# Shaping a nanobody against a sigma-70 region 2 domain

The target, from an RNA polymerase sigma-70 region 2 domain-containing protein of Haliea sp.: MSYYIDNMKFEELIGQFKSGDKSKEDELFGMFDTLIDRLMLSFKFKVDHEEAKQECFLLILKVLNNFNRDSGQAFNYFTTVILNNLRLLYSKAKKYNEKMDNYKAIKSGNYIPSSAPTDPL

The starting nanobody: EVQLQASGGGLVQPGGSLRLSCAASGITGSFPLMSWYRQAPGKQREVVATILDEILPDYQDSVEGRFTISRDMAKNTVYLQMNSLKPEDTAVYFCNALEVGGGLKEYWGQGTQVTVSS

Computed backbone of the complex, before any changes:
């Protein structure tokens, strides 16, 4: 068994950061980095890892100042934020792959029509 | 405490099939991510397949199209169906689960040997 993140320590670091104490900022963002990396294993092979990680970090920074005790445990809150973003990125990648498979099938004469909507624009 | 019990390994000829199973017991939290890893002699352990939310599988390129990961939530079991096996698939296979709740916790099953040989 190994533990990657302790929620009590995580919340302590978040509280310090929001109060303006930047002295442990690297430790806090190291925990976010670890959380993102471990959750991204489910999409390691289908999604551009560095781009997805950057998007997750930007989202975390956007919502970090809005997190409070009424949001529940920090670990559960940020895990949900990250997983929802990764689910979205996976869905986009799946749609793109389906479009490319259809294009290849059309060029080869093996296309089986689909009623799925085309990409907007 | 959560325990992962992996089984289903064995010796097969090239082109053969095996189905690995990993049963979880002692579950008290949520397991959004379950994975299969493998480790060949002298090599680092590597992720082979991962499944999120029972419906979002992801595969290493070398096994995609040949391996299928799935879960049975009623049995708390993750599976790896391995078809068209090649000698390079020879390894000890490990199941892995990532528990969410009160922290991020990782659990490993014991390995099961898969040997693909003429």
């Amino acid at each position: 068994m190994s533990y990657y993140i302790d929620n009590m320590k995580f919340e302590e670091l978040i509280g310090q950061f929001k109060s303006g104490d930047k002295s442990k900022e690297d430790e806090l963002f190291g925990m976010f980095d670890t959380l993102i990396d471990r959750l991204m294993l489910s999409f390691k092979f289908k999604v551009d890892h560095e781009e997805a990680k950057q998007e997750c970090f930007l989202l975390i920074l956007k919502v970090l100042n809005n997190f409070n005790r009424d949001s529940g445990q920090a670990f559960n809150y940020f895990t949900t934020v990250i997983l929802n973003n990764l689910r979205l990125l996976y869905s986009k990648a799946k749609k793109y792959n389906e479009k490319m498979d259809n294009y290849k099938a059309i060029k080869s004469g093996n296309y089986i029509p689909s009623s799925a909507p085309t990409d907007p624009l | 405490e959560v325990q992962l019990q992996a089984s289903g390994g064995g010796l097969v000829q090239p082109g053969g099939s095996l189905r690995l199973s990993c049963a979880a017991s002692g579950i008290t939290g949520s397991f959004p991510l379950m994975s299969w890893y493998r480790q060949a002699p002298g090599k680092q352990r590597e992720v082979v397949a991962t499944i999120l939310d029972e419906i979002l599988p992801d595969y290493q390129d070398s096994v995609e199209g040949r391996f299928t990961i799935s879960r049975d939530m009623a049995k708390n079991t993750v599976y790896l169906q391995m078809n068209s096996l090649k000698p390079e698939d020879t390894a000890v296979y490990f199941c892995n689960a990532l528990e969410v709740g009160g922290g991020l916790k990782e659990y490993w099953g014991q390995g099961t040997q898969v040997t693909v040989s003429s």

The site combined target helices with two loop regions, the N-terminus and residues 41–45. The nanobody's CDR2 loop lay against target F43, R87 and Y90, CDR1 against target L39 and L83, and CDR3 against target Y4, R38 and F75. All structures and binding effects described here were predicted by a model, and none is an experimental result.

Numbering is sequential along each chain, and residues belong to the binder unless labelled as the target's. Each variant was made from, and compared with, the best design so far, called the baseline.

## The CDR2 and CDR3 contact patches

T50L with L56R, both in CDR2, made predicted binding much weaker. T50 had rested against target L41 and S42, and L56 against target F43 and Y90. The variant could not be placed reliably, but a charged arginine may have suited those aromatic neighbours poorly.

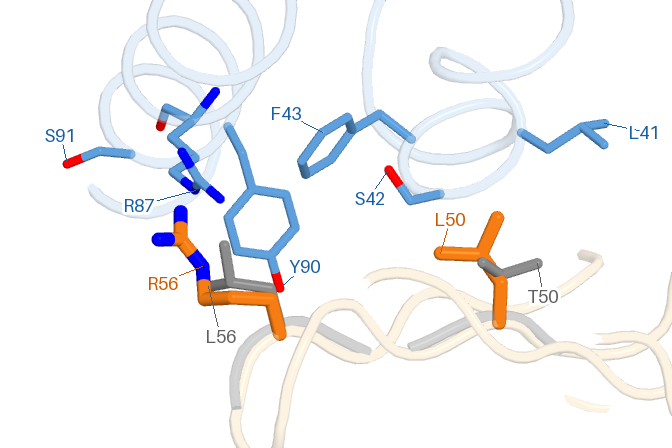
T50L and L56R overlaid on the earlier pose near target L41, F43 and Y90, with old side chains gray, new ones orange and target residues blue. These views use one predicted model apiece and draw its polar contacts as dashes; the text counts only contacts that most of the models share.

In CDR3, L104I and E106V were expected to hurt greatly. L104 had nestled against target L35, R38 and F75, while E106 formed a salt bridge with that arginine. The new contacts were uncertain, although valine cannot form the bridge and isoleucine branches closer to the backbone than leucine.

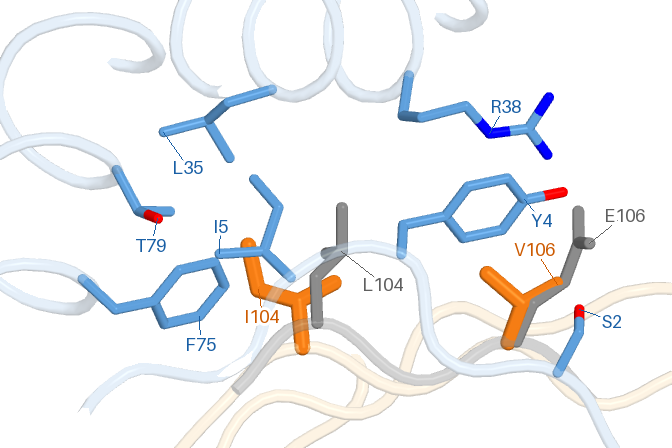
L104I and E106V overlaid on the earlier pose near target L35, R38 and F75.

## CDR2 and its neighbours

L52F in CDR2 and G101A in CDR3 left predicted binding about the same, and neither was kept. The phenylalanine retained leucine's contact with target L83 and exchanged target F43 for R87, perhaps an even trade. Position 101 only grazed the target with either residue.

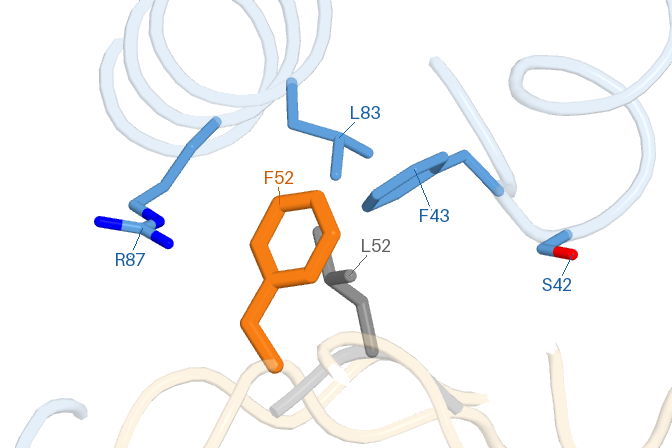
L52F with target F43, L83 and R87.

Pairing L33M in CDR1 with L52Y had a negative predicted effect. L33 had touched target L39 and S42, and L52 target F43 and L83. No dependable pose emerged. Since a ring at 52 had seemed tolerable, tyrosine's hydroxyl or the longer methionine may have been responsible.

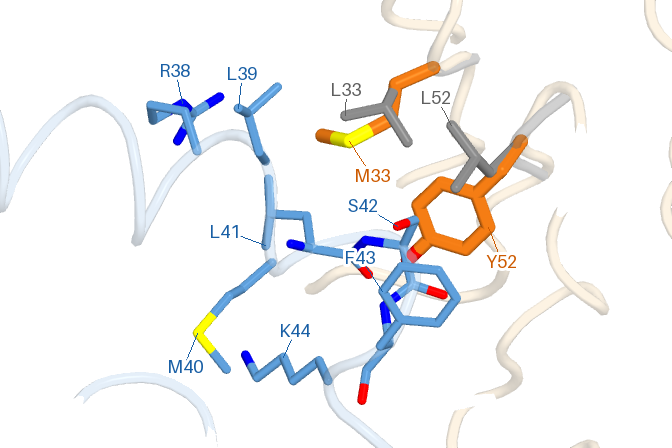
L33M and L52Y overlaid on the earlier pose near target L39, S42 and F43.

Predicted binding was weaker with the CDR2 changes L56I and D58E. D58 had hydrogen-bonded to the backbone of target K44 and F45. The variant's placement was unresolved, but glutamate's extra carbon could have misaligned those bonds, and isoleucine could have fitted less well against target F43 and Y90.

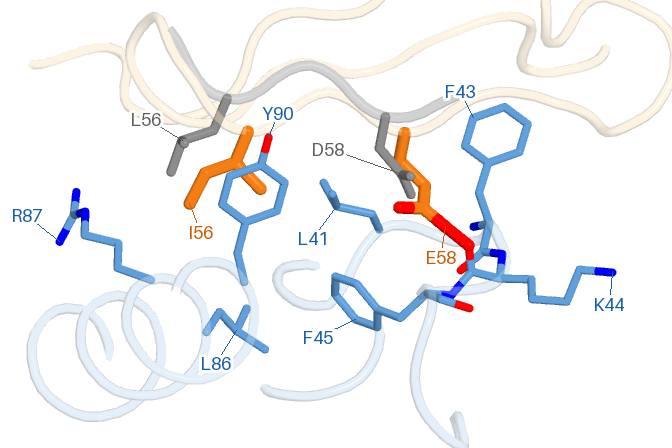
L56I and D58E with target F43, K44, F45 and Y90.

L56I combined with L98H in CDR3 was expected to hurt. L98 had lain against target R38, where a more polar histidine might fit poorly. The new contacts could not be established. Both variants containing L56I had now fared worse, though neither isolated it.

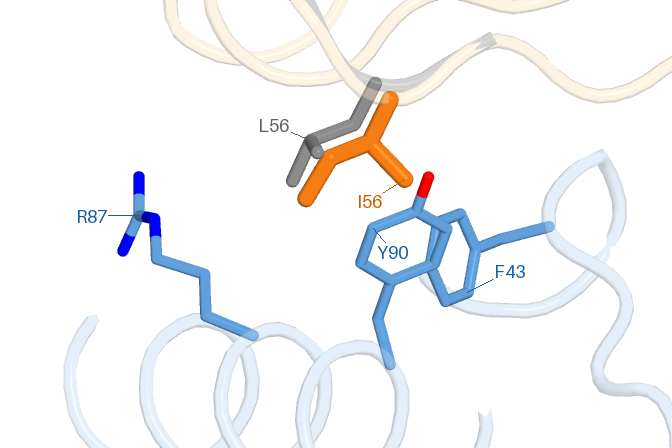
L56I with target F43, R87 and Y90.

E54N with L56F, both in CDR2, made predicted binding much stronger, and the pair entered the baseline. Where leucine had touched target F43 and Y90, phenylalanine lay along target R87, Y90 and S91. L52 also moved from target F43 to Y90. Position 54 made no steady contact before or after. A broad ring covering the helix is therefore a plausible explanation, although removing the charge at 54 may have contributed.

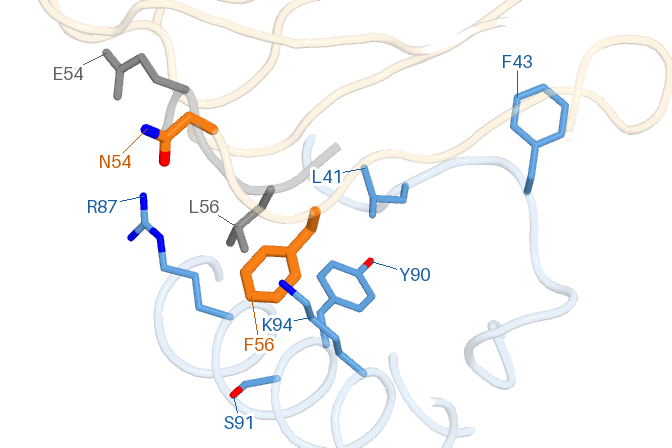
E54N and L56F with target R87, Y90 and S91.

For D58L and L104Y, the predicted effect was strongly negative. In the new baseline, D58 hydrogen-bonded to the backbone of target S42 and F43. Leucine touched target F43 and Y90, but its side chain could not replace those bonds. Tyrosine at 104 traded target I5 for Y3, and the binder shifted.

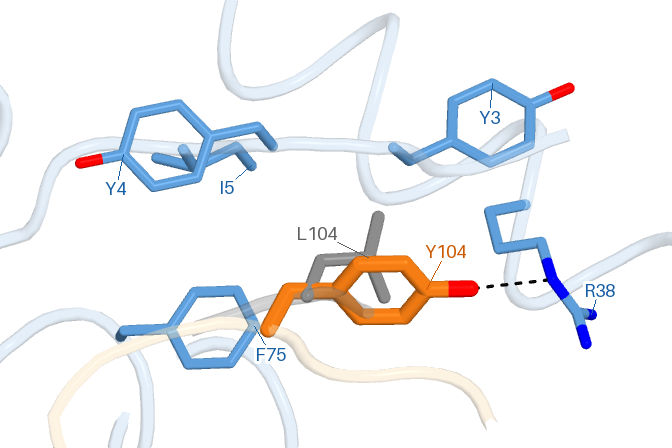
L104Y with target Y3, I5, R38 and F75.

L33I and D58S weakened predicted binding. Isoleucine preserved the contact with target L39, whereas serine kept target F43 but lost target L41 and the backbone hydrogen bonds. This suggested that a short, neutral hydroxyl could not stand in for aspartate's carboxylate.

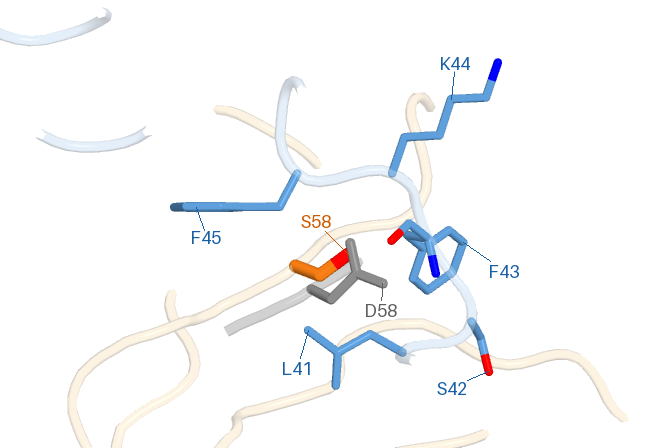
D58S beside the target loop from L41 to F45.

## Around the target's two arginines, R38 and R87

The CDR3 changes G102N and E106D were expected to help, and both were carried forward. The shorter aspartate kept the salt bridge to target R38 while adding packing and a hydrogen bond with target Y4. N102 lost glycine's backbone hydrogen bond to target N76 and made only glancing contacts. Nearby, N96 gained a hydrogen bond to target R38, and L104 exchanged target I5 for L39. The richer polar network may explain the gain, but the two changes were not separated.

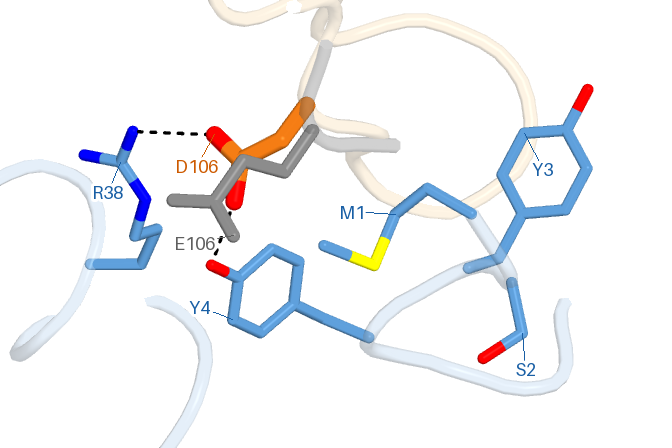
E106D with target Y4 and R38.

With I55D in CDR2 and L104G, predicted binding was much weaker. Position 55 went from brushing target K94 to forming a salt bridge with target R87. Glycine kept the backbone hydrogen bond to target Y4 but lost all of leucine's packing against target Y4, L35, R38, L39 and F75. The new bridge apparently could not compensate.

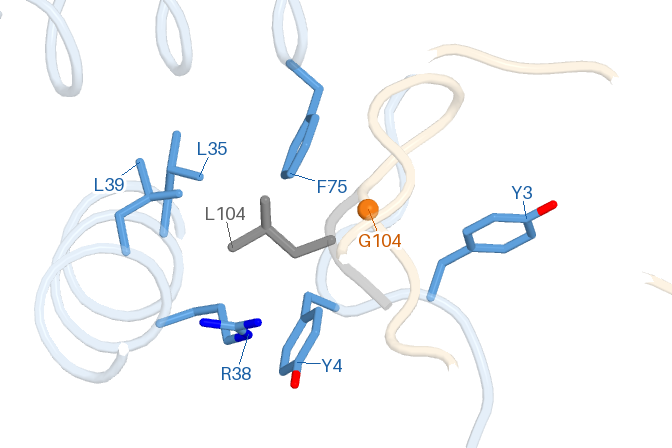
L104G with target Y4, L35, R38, L39 and F75.

D53F in CDR2 and G101R had a large negative predicted effect. Phenylalanine removed the charge that had paired with target R87, while arginine added bulk where glycine had skimmed target Y3, F75 and N76. Without a reliable pose, the cause remained open.

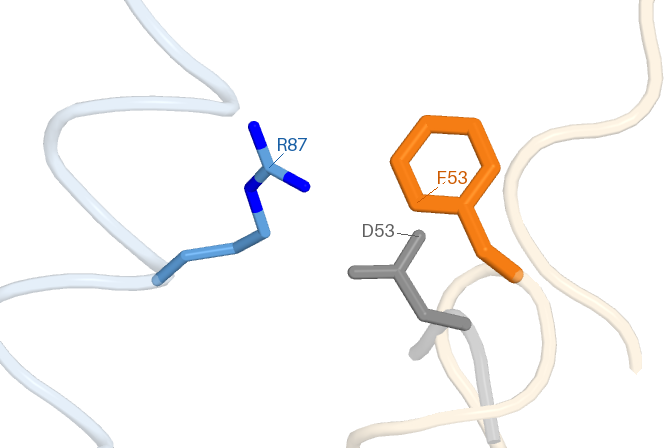
D53F with target R87.

L52I and L98Q were expected to hurt substantially. The two leucines had contacted target Y90 and R38, respectively. The model gave no trustworthy arrangement, but altered branching at 52 or a polar amide at 98 could have disturbed that packing.

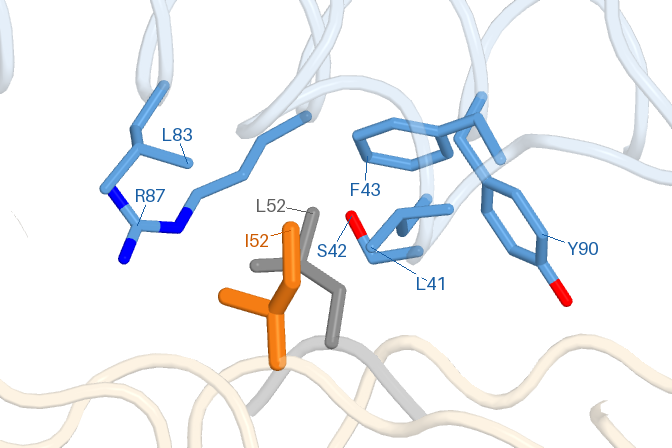
L52I with target F43, L83, R87 and Y90.

Combining D53F with Y59M, also in CDR2, gave much weaker predicted binding. F53 made no steady contact in place of the bridge to target R87, and the binder moved. Position 59 stayed peripheral, brushing target K46 instead of F43. The lost charge pair was a plausible common cause for both D53F outcomes.

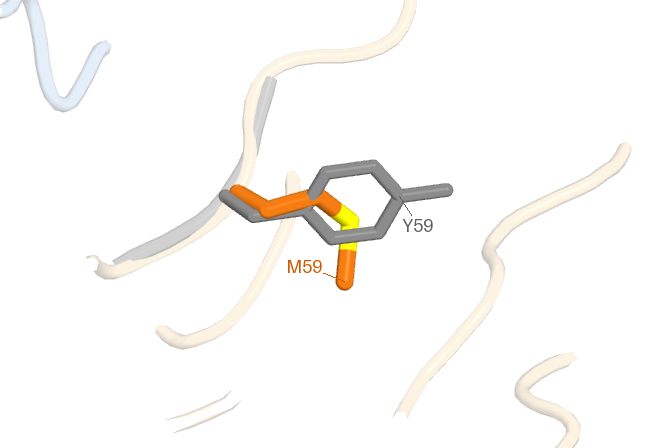
Y59M with the old binder overlaid on the new pose and no target residue close enough to draw.

## CDR3 against target L35 and F75

The predicted effect of L98D with L104I was strongly negative. Both leucines had leaned on target R38, and the variant's contacts were uncertain. An acid near arginine might seem attractive, but arginine also has a hydrocarbon stem, which may be better matched by leucine at 98.

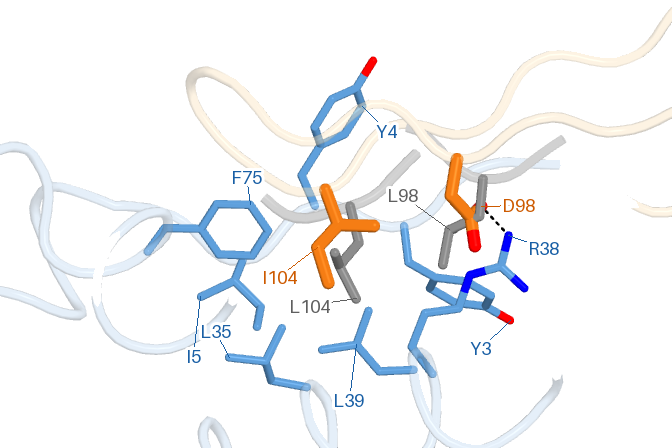
L98D and L104I with target L35, R38, L39 and F75.

G101M and L104R greatly weakened predicted binding. Methionine gained firmer contact with target N76 and reached T79, but arginine retained only target F75 among leucine's partners. The binder shifted, and K105 lost target M1 and Y3. A positive charge probably fitted poorly in a hydrophobic patch bordered by target R38.

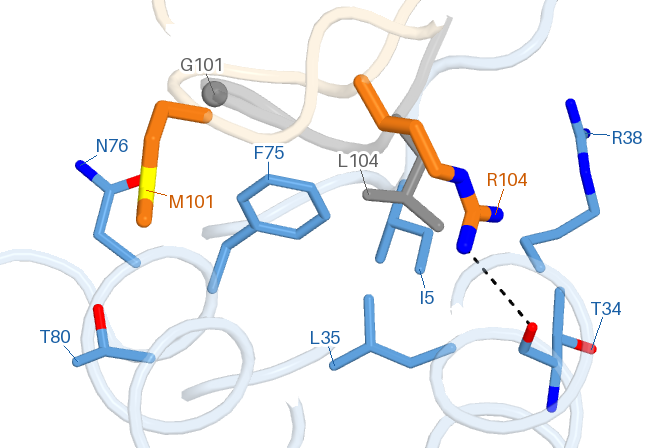
G101M and L104R with target L35, R38, F75 and N76.

G103D with L104F was expected to hurt. Phenylalanine still touched target L35, R38, L39 and F75, but the pose changed. The backbone hydrogen bonds from 103 to target Y4 and I5 disappeared, as did that from 104 to target Y4, and D103 merely grazed target F75. Glycine's flexibility or leucine's smaller size may have been needed to align the two backbones.

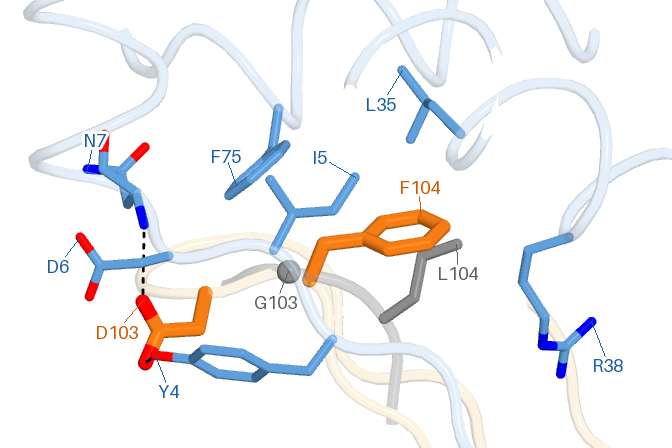
G103D and L104F with target Y4, I5, L35, R38 and F75.

## The interface as a whole

The best design carried E54N, L56F, G102N and E106D. Its interface was modelled with confidence, and its predicted binding was much stronger than that of the starting nanobody.

Its sequence: EVQLQASGGGLVQPGGSLRLSCAASGITGSFPLMSWYRQAPGKQREVVATILDNIFPDYQDSVEGRFTISRDMAKNTVYLQMNSLKPEDTAVYFCNALEVGNGLKDYWGQGTQVTVSS

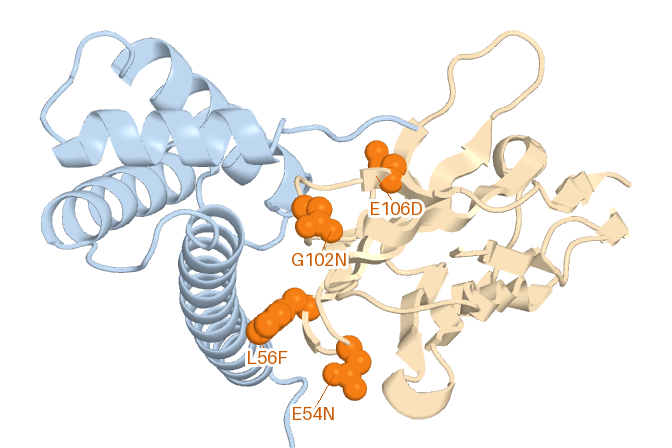
The final complex, with the target pale blue, the binder pale orange and side chains that differ from the start as orange spheres.

Because changes came in pairs, preferences at single positions remained inferences. In CDR2, the predictions favored phenylalanine at 56 against target R87, Y90 and S91, supported by leucine at 52, where phenylalanine also appeared tolerable. They favored aspartate at 53 to pair with target R87, and at 58 to hydrogen-bond with the backbone of target residues 42–44.

In CDR3, they favored glycine at 103 for backbone pairing with the target's N-terminus, and leucine at 104 against target L35, L39 and F75. Target R38 was best served by a mixed environment, with leucine at 98, a hydrogen bond from N96 and a short acid at 106 that also reached target Y4.

The predictions argued against removing these acids, lengthening D58, placing isoleucine or arginine at 56, or making position 98 polar. Every variant that replaced L104 had weaker predicted binding, whether the new residue was smaller, differently branched, aromatic or charged.